# Mutating a minibinder against a Bacteroidota endonuclease

The target was an endonuclease from Bacteroidota.

Target sequence: MKPGYVYILTNKNNTTLYVGVTSNLAQRLKQHRSKANEKSFTAKYNLDKLVYYKAFQMIGDAIAKEKELKAGKRAKKIALIEGVNPNWENLIPEF

Starting binder: MKLEDLIEARKMLSDVLKIIEKTKAAGGNLNLQQYINVVEPIEMFMAHVEDHKITDKKKLKAYKEVEKDFKVLKKEFDKLLIEESKKQ

The predicted pose of the binder on its target:
Amino acid sequence: MKPGYVYILTNKNNTTLYVGVTSNLAQRLKQHRSKANEKSFTAKYNLDKLVYYKAFQMIGDAIAKEKELKAGKRAKKIALIEGVNPNWENLIPEF
Amino acid sequence: MKLEDLIEARKMLSDVLKIIEKTKAAGGNLNLQQYINVVEPIEMFMAHVEDHKITDKKKLKAYKEVEKDFKVLKKEFDKLLIEESKKQ
Repeated sequence: MKPGYVYILTNKNNTTLYVGVTSNLAQRLKQHRSKANEKSFTAKYNLDKLVYYKAFQMIGDAIAKEKELKAGKRAKKIALIEGVNPNWENLIPEF
Repeated sequence: MKLEDLIEARKMLSDVLKIIEKTKAAGGNLNLQQYINVVEPIEMFMAHVEDHKITDKKKLKAYKEVEKDFKVLKKEFDKLLIEESKKQ
């Protein structure tokens, strides 16, 4: 069983919080970083600063967590981030 | 956030949902990366909209249409994500 990851990306100013799910966090982060300097809708709204992630043994649990966070208020995502990353640093996961 | 961005998101959704329908009718499925290429940009756009509260009525109406169409796409994406996680 492959792990699933819930992760939160933000912009430089920490004003937009995107919750994502993936089975391959390293690949997804690489894809986000490669979108710089594009002149498109995708590039305009792209986020590449990783401020939170959590591994789950089953992707279904990661999807359930994603839905929980997206249904909740922004303050819930902020509390989650600050609980493990109080300085809002760009995280570099060890795989 | 401009109304043009909402129109663009709606067009991207309409186009991909049509492609998914045609591909399934031909006996195939889009792969995970093909879904990601549309799901993620739209979802990041929607995250921007959610974190920057819209008060303009025309933008709100257009955004509700984006949300409606995205729910259809997201359901298909989540299903595929689960299926792909079981391989190997």

Every structure and binding outcome here was predicted, and none was measured.

## Isoleucine 36 to glutamine, methionine 44 to tyrosine, alanine 47 to leucine, aspartate 51 to threonine

In the computational screen, these four mutations were predicted to weaken binding greatly. Binder Asp51 had formed a salt bridge with target Arg74 and a hydrogen bond to the target's Leu17 backbone, and the neutral threonine kept neither. Binder Tyr44 lost the methionine's contacts with target Tyr18 and His32, while binder Gln36 gained a hydrogen bond to the target's Val21 backbone. No single mutation could be blamed, and the starting design remained the parent sequence.

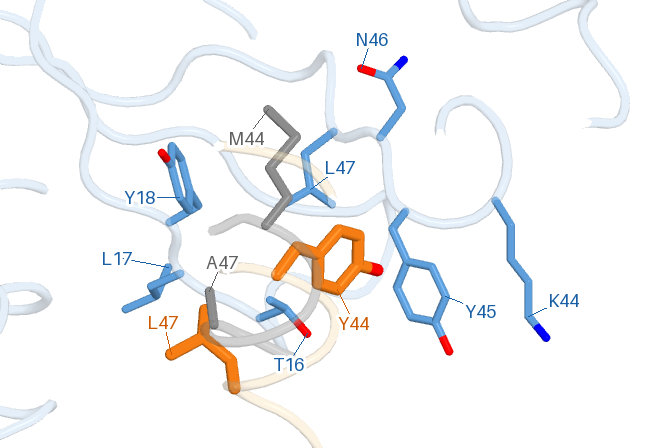
Methionine 44 to tyrosine and alanine 47 to leucine, with old side chains gray, new ones orange, and target residues including Tyr18, Tyr45 and Leu47 blue. Throughout, dashed lines are the polar contacts of just the one model drawn; the discussion ignores those that don't recur across predictions.

## Methionine 44 to tyrosine

If this mutation were made alone, binding would probably be badly compromised. The methionine, in helix 2, had rested against target Tyr18, His32, Asn46 and Leu47. Tyrosine kept these, reached target Leu9 and Tyr45, and hydrogen-bonded to target His32. However, binder Glu40, Glu43 and Asp51 each lost contacts, suggesting that the rigid ring fitted at its neighbours' expense.

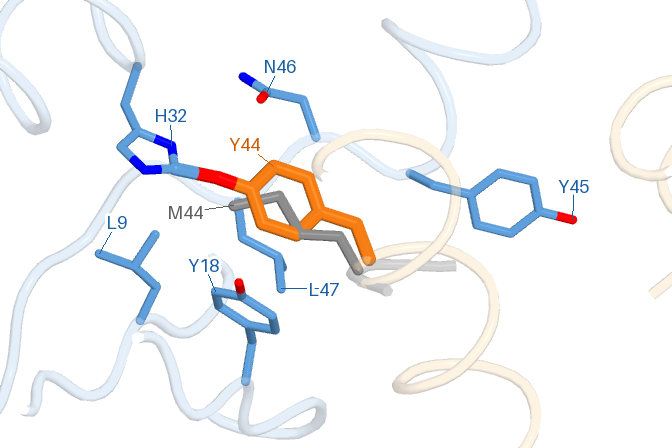
Methionine 44 to tyrosine among target Leu9, Tyr18, His32 and Leu47.

## Aspartate 5 to tryptophan

This variant was predicted to bind worse than the parent sequence. In helix 1, binder Asp5 had made a salt bridge with target Lys44 and a hydrogen bond to target Tyr45. Tryptophan merely lay against both, apparently a poor exchange for the polar interactions.

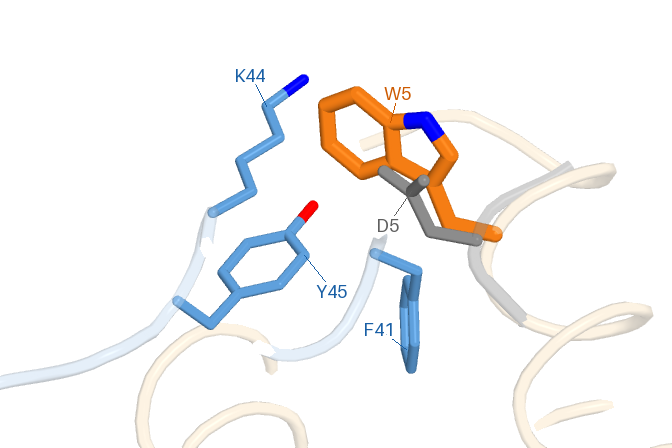
Aspartate 5 to tryptophan beside target Phe41, Lys44 and Tyr45.

## Glutamate 40 to aspartate, isoleucine 42 to valine, aspartate 51 to glutamate, leucine 81 to isoleucine

Should the binder carry these mutations, its affinity would be expected to fall. The shorter Asp40 paired with target Arg28 and Lys35 but lost hydrogen bonds to target Tyr7 and His32. Binder Glu51 gave up the bond to the target's Leu17 backbone, and binder Ile81 held target Ile59 but not Val21 or Ile63. Even conservative swaps changed what a side chain could reach.

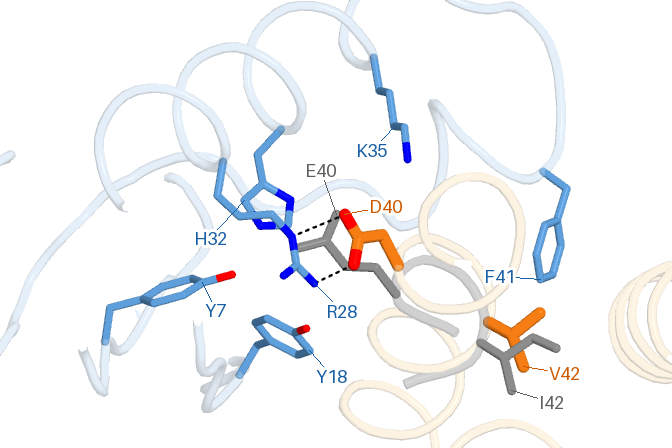
Glutamate 40 to aspartate and isoleucine 42 to valine, with target Tyr7, Arg28, His32 and Phe41.

## Histidines 48 and 52 to phenylalanine, lysines 57 and 68 to proline

With these mutations applied, predicted binding went down sharply. Binder Phe48 gained contacts with target Thr16 and Leu47, while binder Phe52 lost touch with target Thr15. Neither lysine had steadily contacted the target, but both sat in helix 3, which proline could have disrupted because it cannot donate a backbone hydrogen bond.

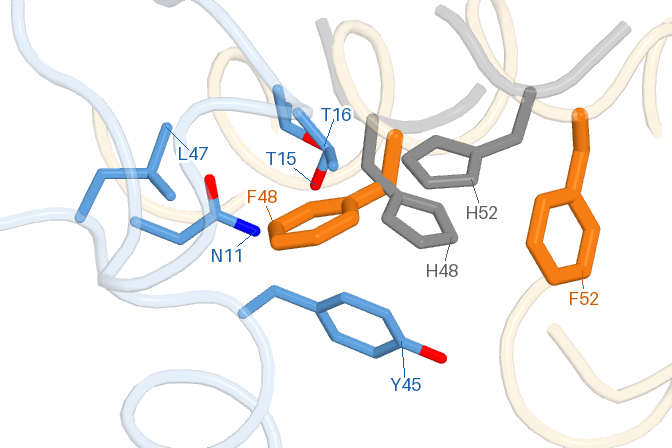
Histidines 48 and 52 to phenylalanine near target Thr15, Thr16, Tyr45 and Leu47.

## Lysine 74 to arginine

This mutation was predicted to weaken binding. Like the lysine, arginine formed a salt bridge from helix 3 to target Glu66 and sat near the positive charge of target Lys70. Binder Glu43 stopped packing against that target lysine, but the contacts offered no clear explanation.

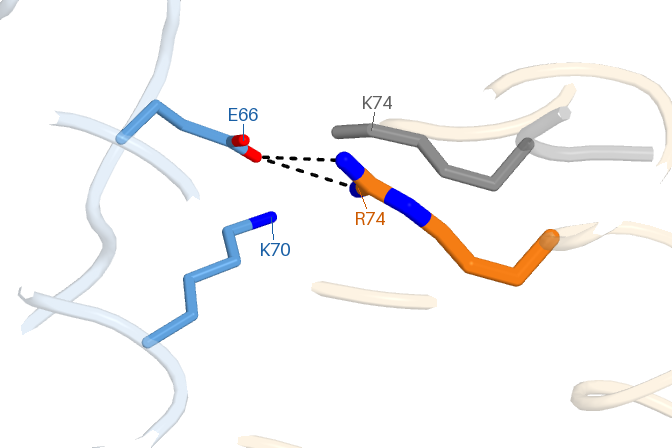
Lysine 74 to arginine beside target Glu66 and Lys70.

## Lysine 22 to glutamate, glutamate 40 to aspartate, methionine 44 to isoleucine, histidine 48 to phenylalanine

If these mutations were made, binding would probably suffer. Binder Asp40 again lacked the hydrogen bonds to target Tyr7 and His32, and binder Ile44 traded target His32 and Asn46 for Tyr45. Binder positions 22 and 48 showed no change in contacts, although the binder's unmutated Asp51 lost its hold on target Thr16 and Leu17.

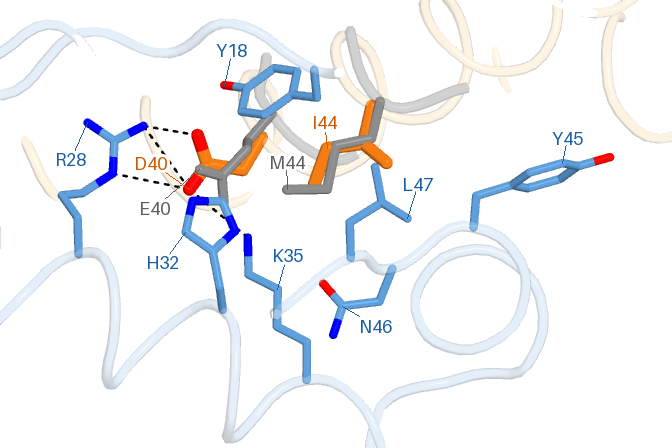
Methionine 44 to isoleucine and glutamate 40 to aspartate, with target Tyr18, Arg28, His32 and Tyr45.

## Lysine 74 to histidine

The histidine variant was modelled as binding worse. Shorter and mostly uncharged, histidine lost the salt bridge to target Glu66 and found no lasting partner. Together with the arginine result, this suggested that both the charge and the shape of lysine suited the site.

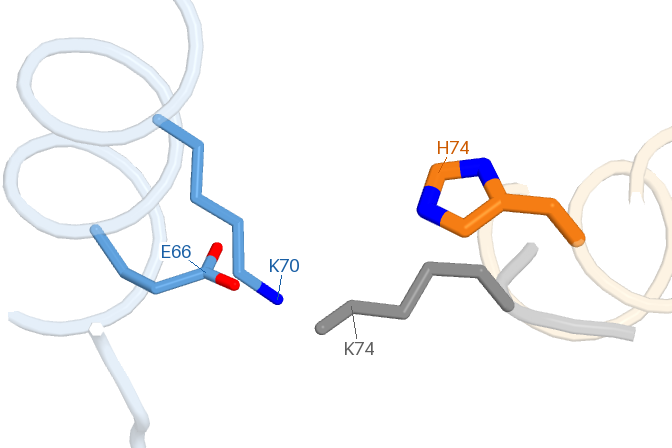
Lysine 74 to histidine with target Glu66 and Lys70.

## Methionine 44, histidine 48 and aspartate 51 to tyrosine, lysine 74 to asparagine

Should the binder carry this set, its predicted affinity would drop. Binder Tyr44 hydrogen-bonded to target Arg28 and His32, and binder Tyr51 to target Lys77. The salt bridges to target Arg74 and Glu66 both disappeared, however, and the new bonds apparently did not make up for the losses.

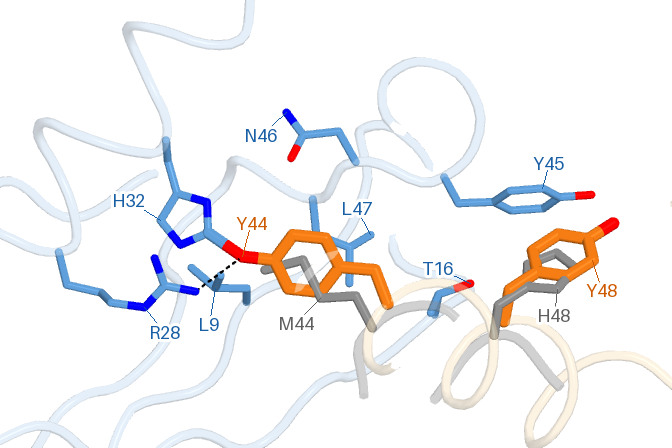
Methionine 44 and histidine 48 to tyrosine among target Arg28, His32, Tyr45 and Leu47.

## Serine 85 to tryptophan

With this mutation applied, predicted binding went up. The serine, near the end of helix 3, had touched only target Ile59. Tryptophan kept that contact, spread onto target Ser23 and Met58, and hydrogen-bonded to the target's Lys2 backbone. The indole probably helped by covering a partly hydrophobic patch beyond serine's reach, and no contacts were lost elsewhere. This variant became the parent sequence.

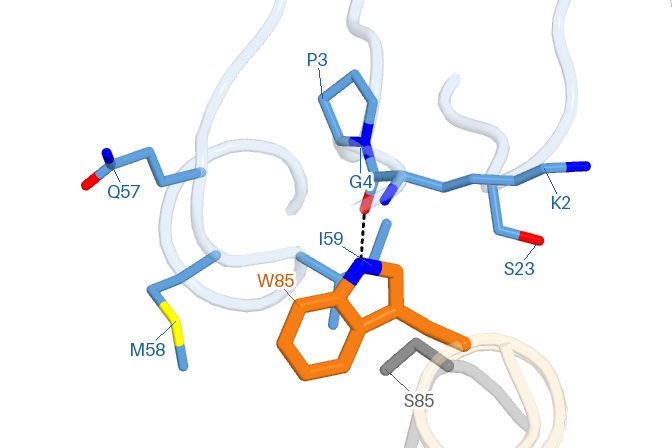
Serine 85 to tryptophan with target Lys2, Ser23, Met58 and Ile59.

## Alanine 47 to arginine

In the screen, this mutation was predicted to weaken binding severely relative to the new parent sequence. Both side chains lay against target Tyr18, so arginine added bulk and charge to helix 2 without gaining a partner. Binder Asp51 also lost contact with target Thr16. Crowding was plausible, though the contacts alone did not explain so large a drop.

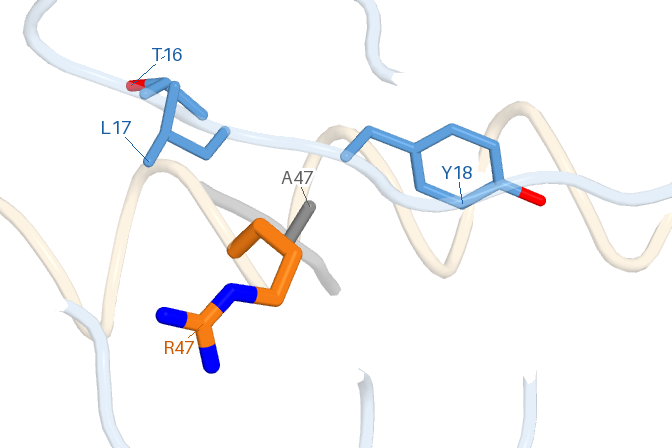
Alanine 47 to arginine beside target Thr16, Leu17 and Tyr18.

## Asparagine 37 to tyrosine, methionine 44 to valine, lysine 59 to leucine, aspartate 78 to tyrosine

If these mutations were made, binding would probably improve. Binder Asn37 had lacked a steady partner, whereas tyrosine hydrogen-bonded to the target's own Asn37 and lay along the target loop at Lys39 and Ser40. Binder Tyr78 gave up a salt bridge with target Lys67 but replaced a likely repulsion from target Glu66 with a hydrogen bond.

The compact binder Val44 nestled against target Tyr18, Phe41 and Leu47, and binder Leu59 stayed off the interface. Binder Asp5 lost its polar bonds to target Lys44 and Tyr45. The gain could not be assigned to one mutation, and all four joined Trp85 in the parent sequence.

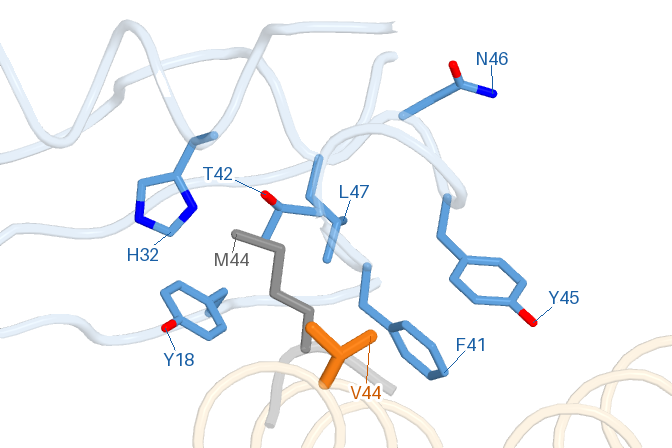
Methionine 44 to valine among target Tyr18, His32, Phe41 and Leu47.

## Methionine 12 to isoleucine, glutamate 43 to arginine, lysine 74 to arginine, leucine 81 to phenylalanine

This variant was predicted to bind far worse. Binder Glu43 had formed a salt bridge with target Lys70, whereas arginine put positive charge near both that lysine and target Arg28. Binder Arg74 lost the bridge to target Glu66, binder Ile12 lost target Tyr45, and binder Phe81 kept the leucine's partners. The charge reversal was a likely cause, but it was not tested alone.

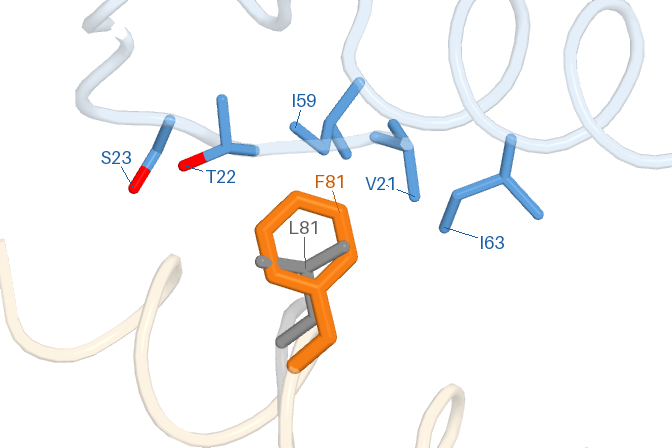
Leucine 81 to phenylalanine with target Val21, Ile59 and Ile63.

## Proline 41 to isoleucine, glutamate 43 to aspartate, leucine 81 to lysine, glutamate 84 to glutamine

Should the binder carry these mutations, its affinity would be expected to fall steeply. The variant could not be placed reliably on the target, so its contacts were unknown. Binder Leu81 had sat among target Val21, Ile59 and Ile63, a hydrophobic setting that would probably disfavor lysine. Shortening binder Glu43 might also have strained its bonds to target Tyr18 and Lys70.

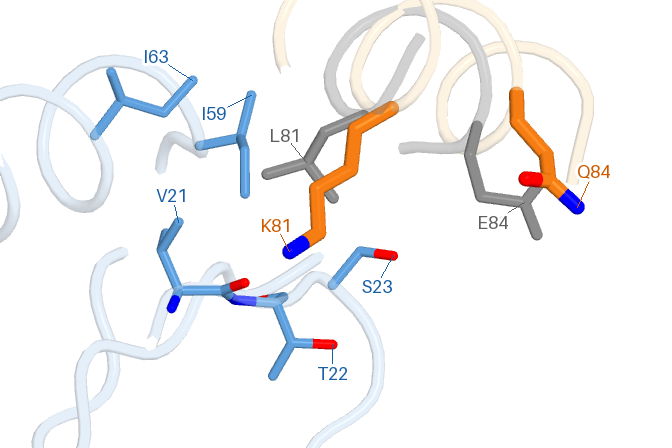
Leucine 81 to lysine and glutamate 84 to glutamine, laid onto the parent's pose near target Val21, Ser23, Ile59 and Ile63.

## Tyrosine 78 to glutamate

With this mutation applied, computed binding went down a long way. Glutamate still touched target Ile63 and gained a salt bridge with target Lys67, but it placed negative charge beside target Glu66, where tyrosine had made a hydrogen bond. This mixed surface seemed to prefer a neutral ring with a polar tip.

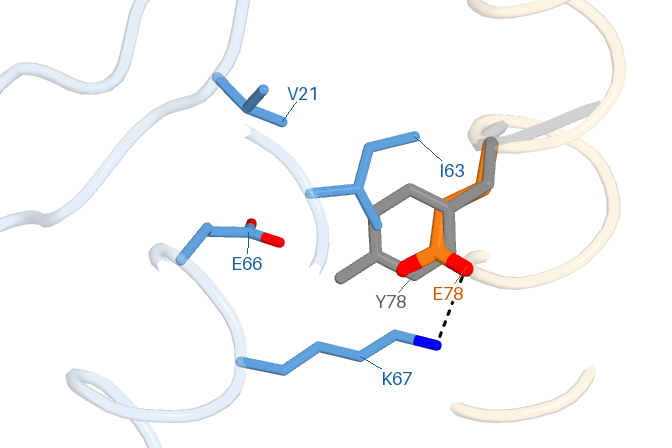
Tyrosine 78 to glutamate beside target Ile63, Glu66 and Lys67.

## Glutamate 8 to valine, isoleucine 36 to glutamine, tyrosine 37 to lysine, histidine 52 to glutamine

These mutations were predicted to weaken binding. Binder Lys37 kept none of the tyrosine's contacts with target Asn37, Lys39 and Ser40, and binder Gln52 lost a hydrogen bond to target Thr16. Binder Val8 moved from target Tyr45 to Phe41 and binder Gln36 leaned on target Arg28, apparently without compensating.

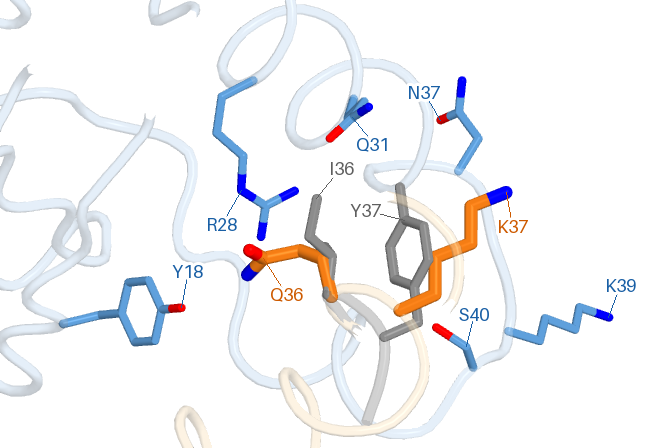
Tyrosine 37 to lysine and isoleucine 36 to glutamine, with target Arg28, Asn37, Lys39 and Ser40.

## The final design

The best design carried serine 85 to tryptophan, asparagine 37 to tyrosine, methionine 44 to valine, lysine 59 to leucine and aspartate 78 to tyrosine. It was predicted to bind far better than the start, with a confidently modelled interface.

Final sequence: MKLEDLIEARKMLSDVLKIIEKTKAAGGNLNLQQYIYVVEPIEVFMAHVEDHKITDKKLLKAYKEVEKDFKVLKKEFYKLLIEEWKKQ

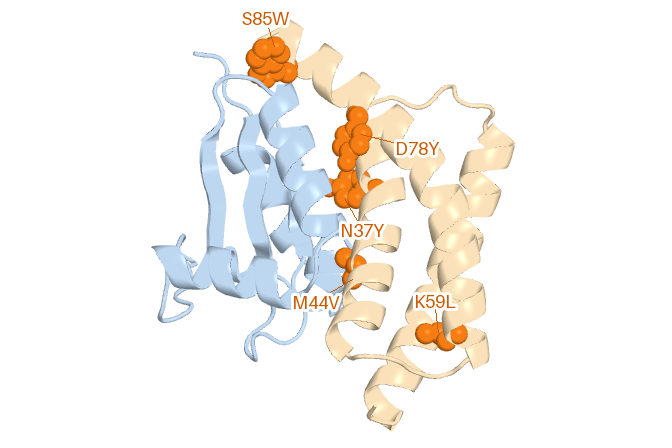
The final complex, with the target pale blue, the binder pale orange and the mutated side chains as orange spheres.

## What the predictions favored

Binder helices 2 and 3 carried most of the interface, with helix 1 covering target Phe41 and Tyr45. Along helix 2, the predictions favored keeping the acidic Glu40, Glu43 and Asp51 opposite target Arg28, Lys70 and Arg74, respectively. The best design placed its small Val44 and Ala47 against target Tyr18, and its Tyr37 on the target loop around Ser40, although the valine and tyrosine were only tested alongside other mutations.

On binder helix 3, the predictions favored Lys74 and Tyr78 beside target Glu66, a hydrophobic Leu81 against target Val21 and Ile63, and a large Trp85 over target Met58 and Ile59.

They disfavored tyrosine at binder position 44, arginine at 47, tryptophan at 5, arginine or histidine at 74, and glutamate at 78. Combined variants also argued, less directly, against altering the three helix 2 acids or putting prolines into helix 3.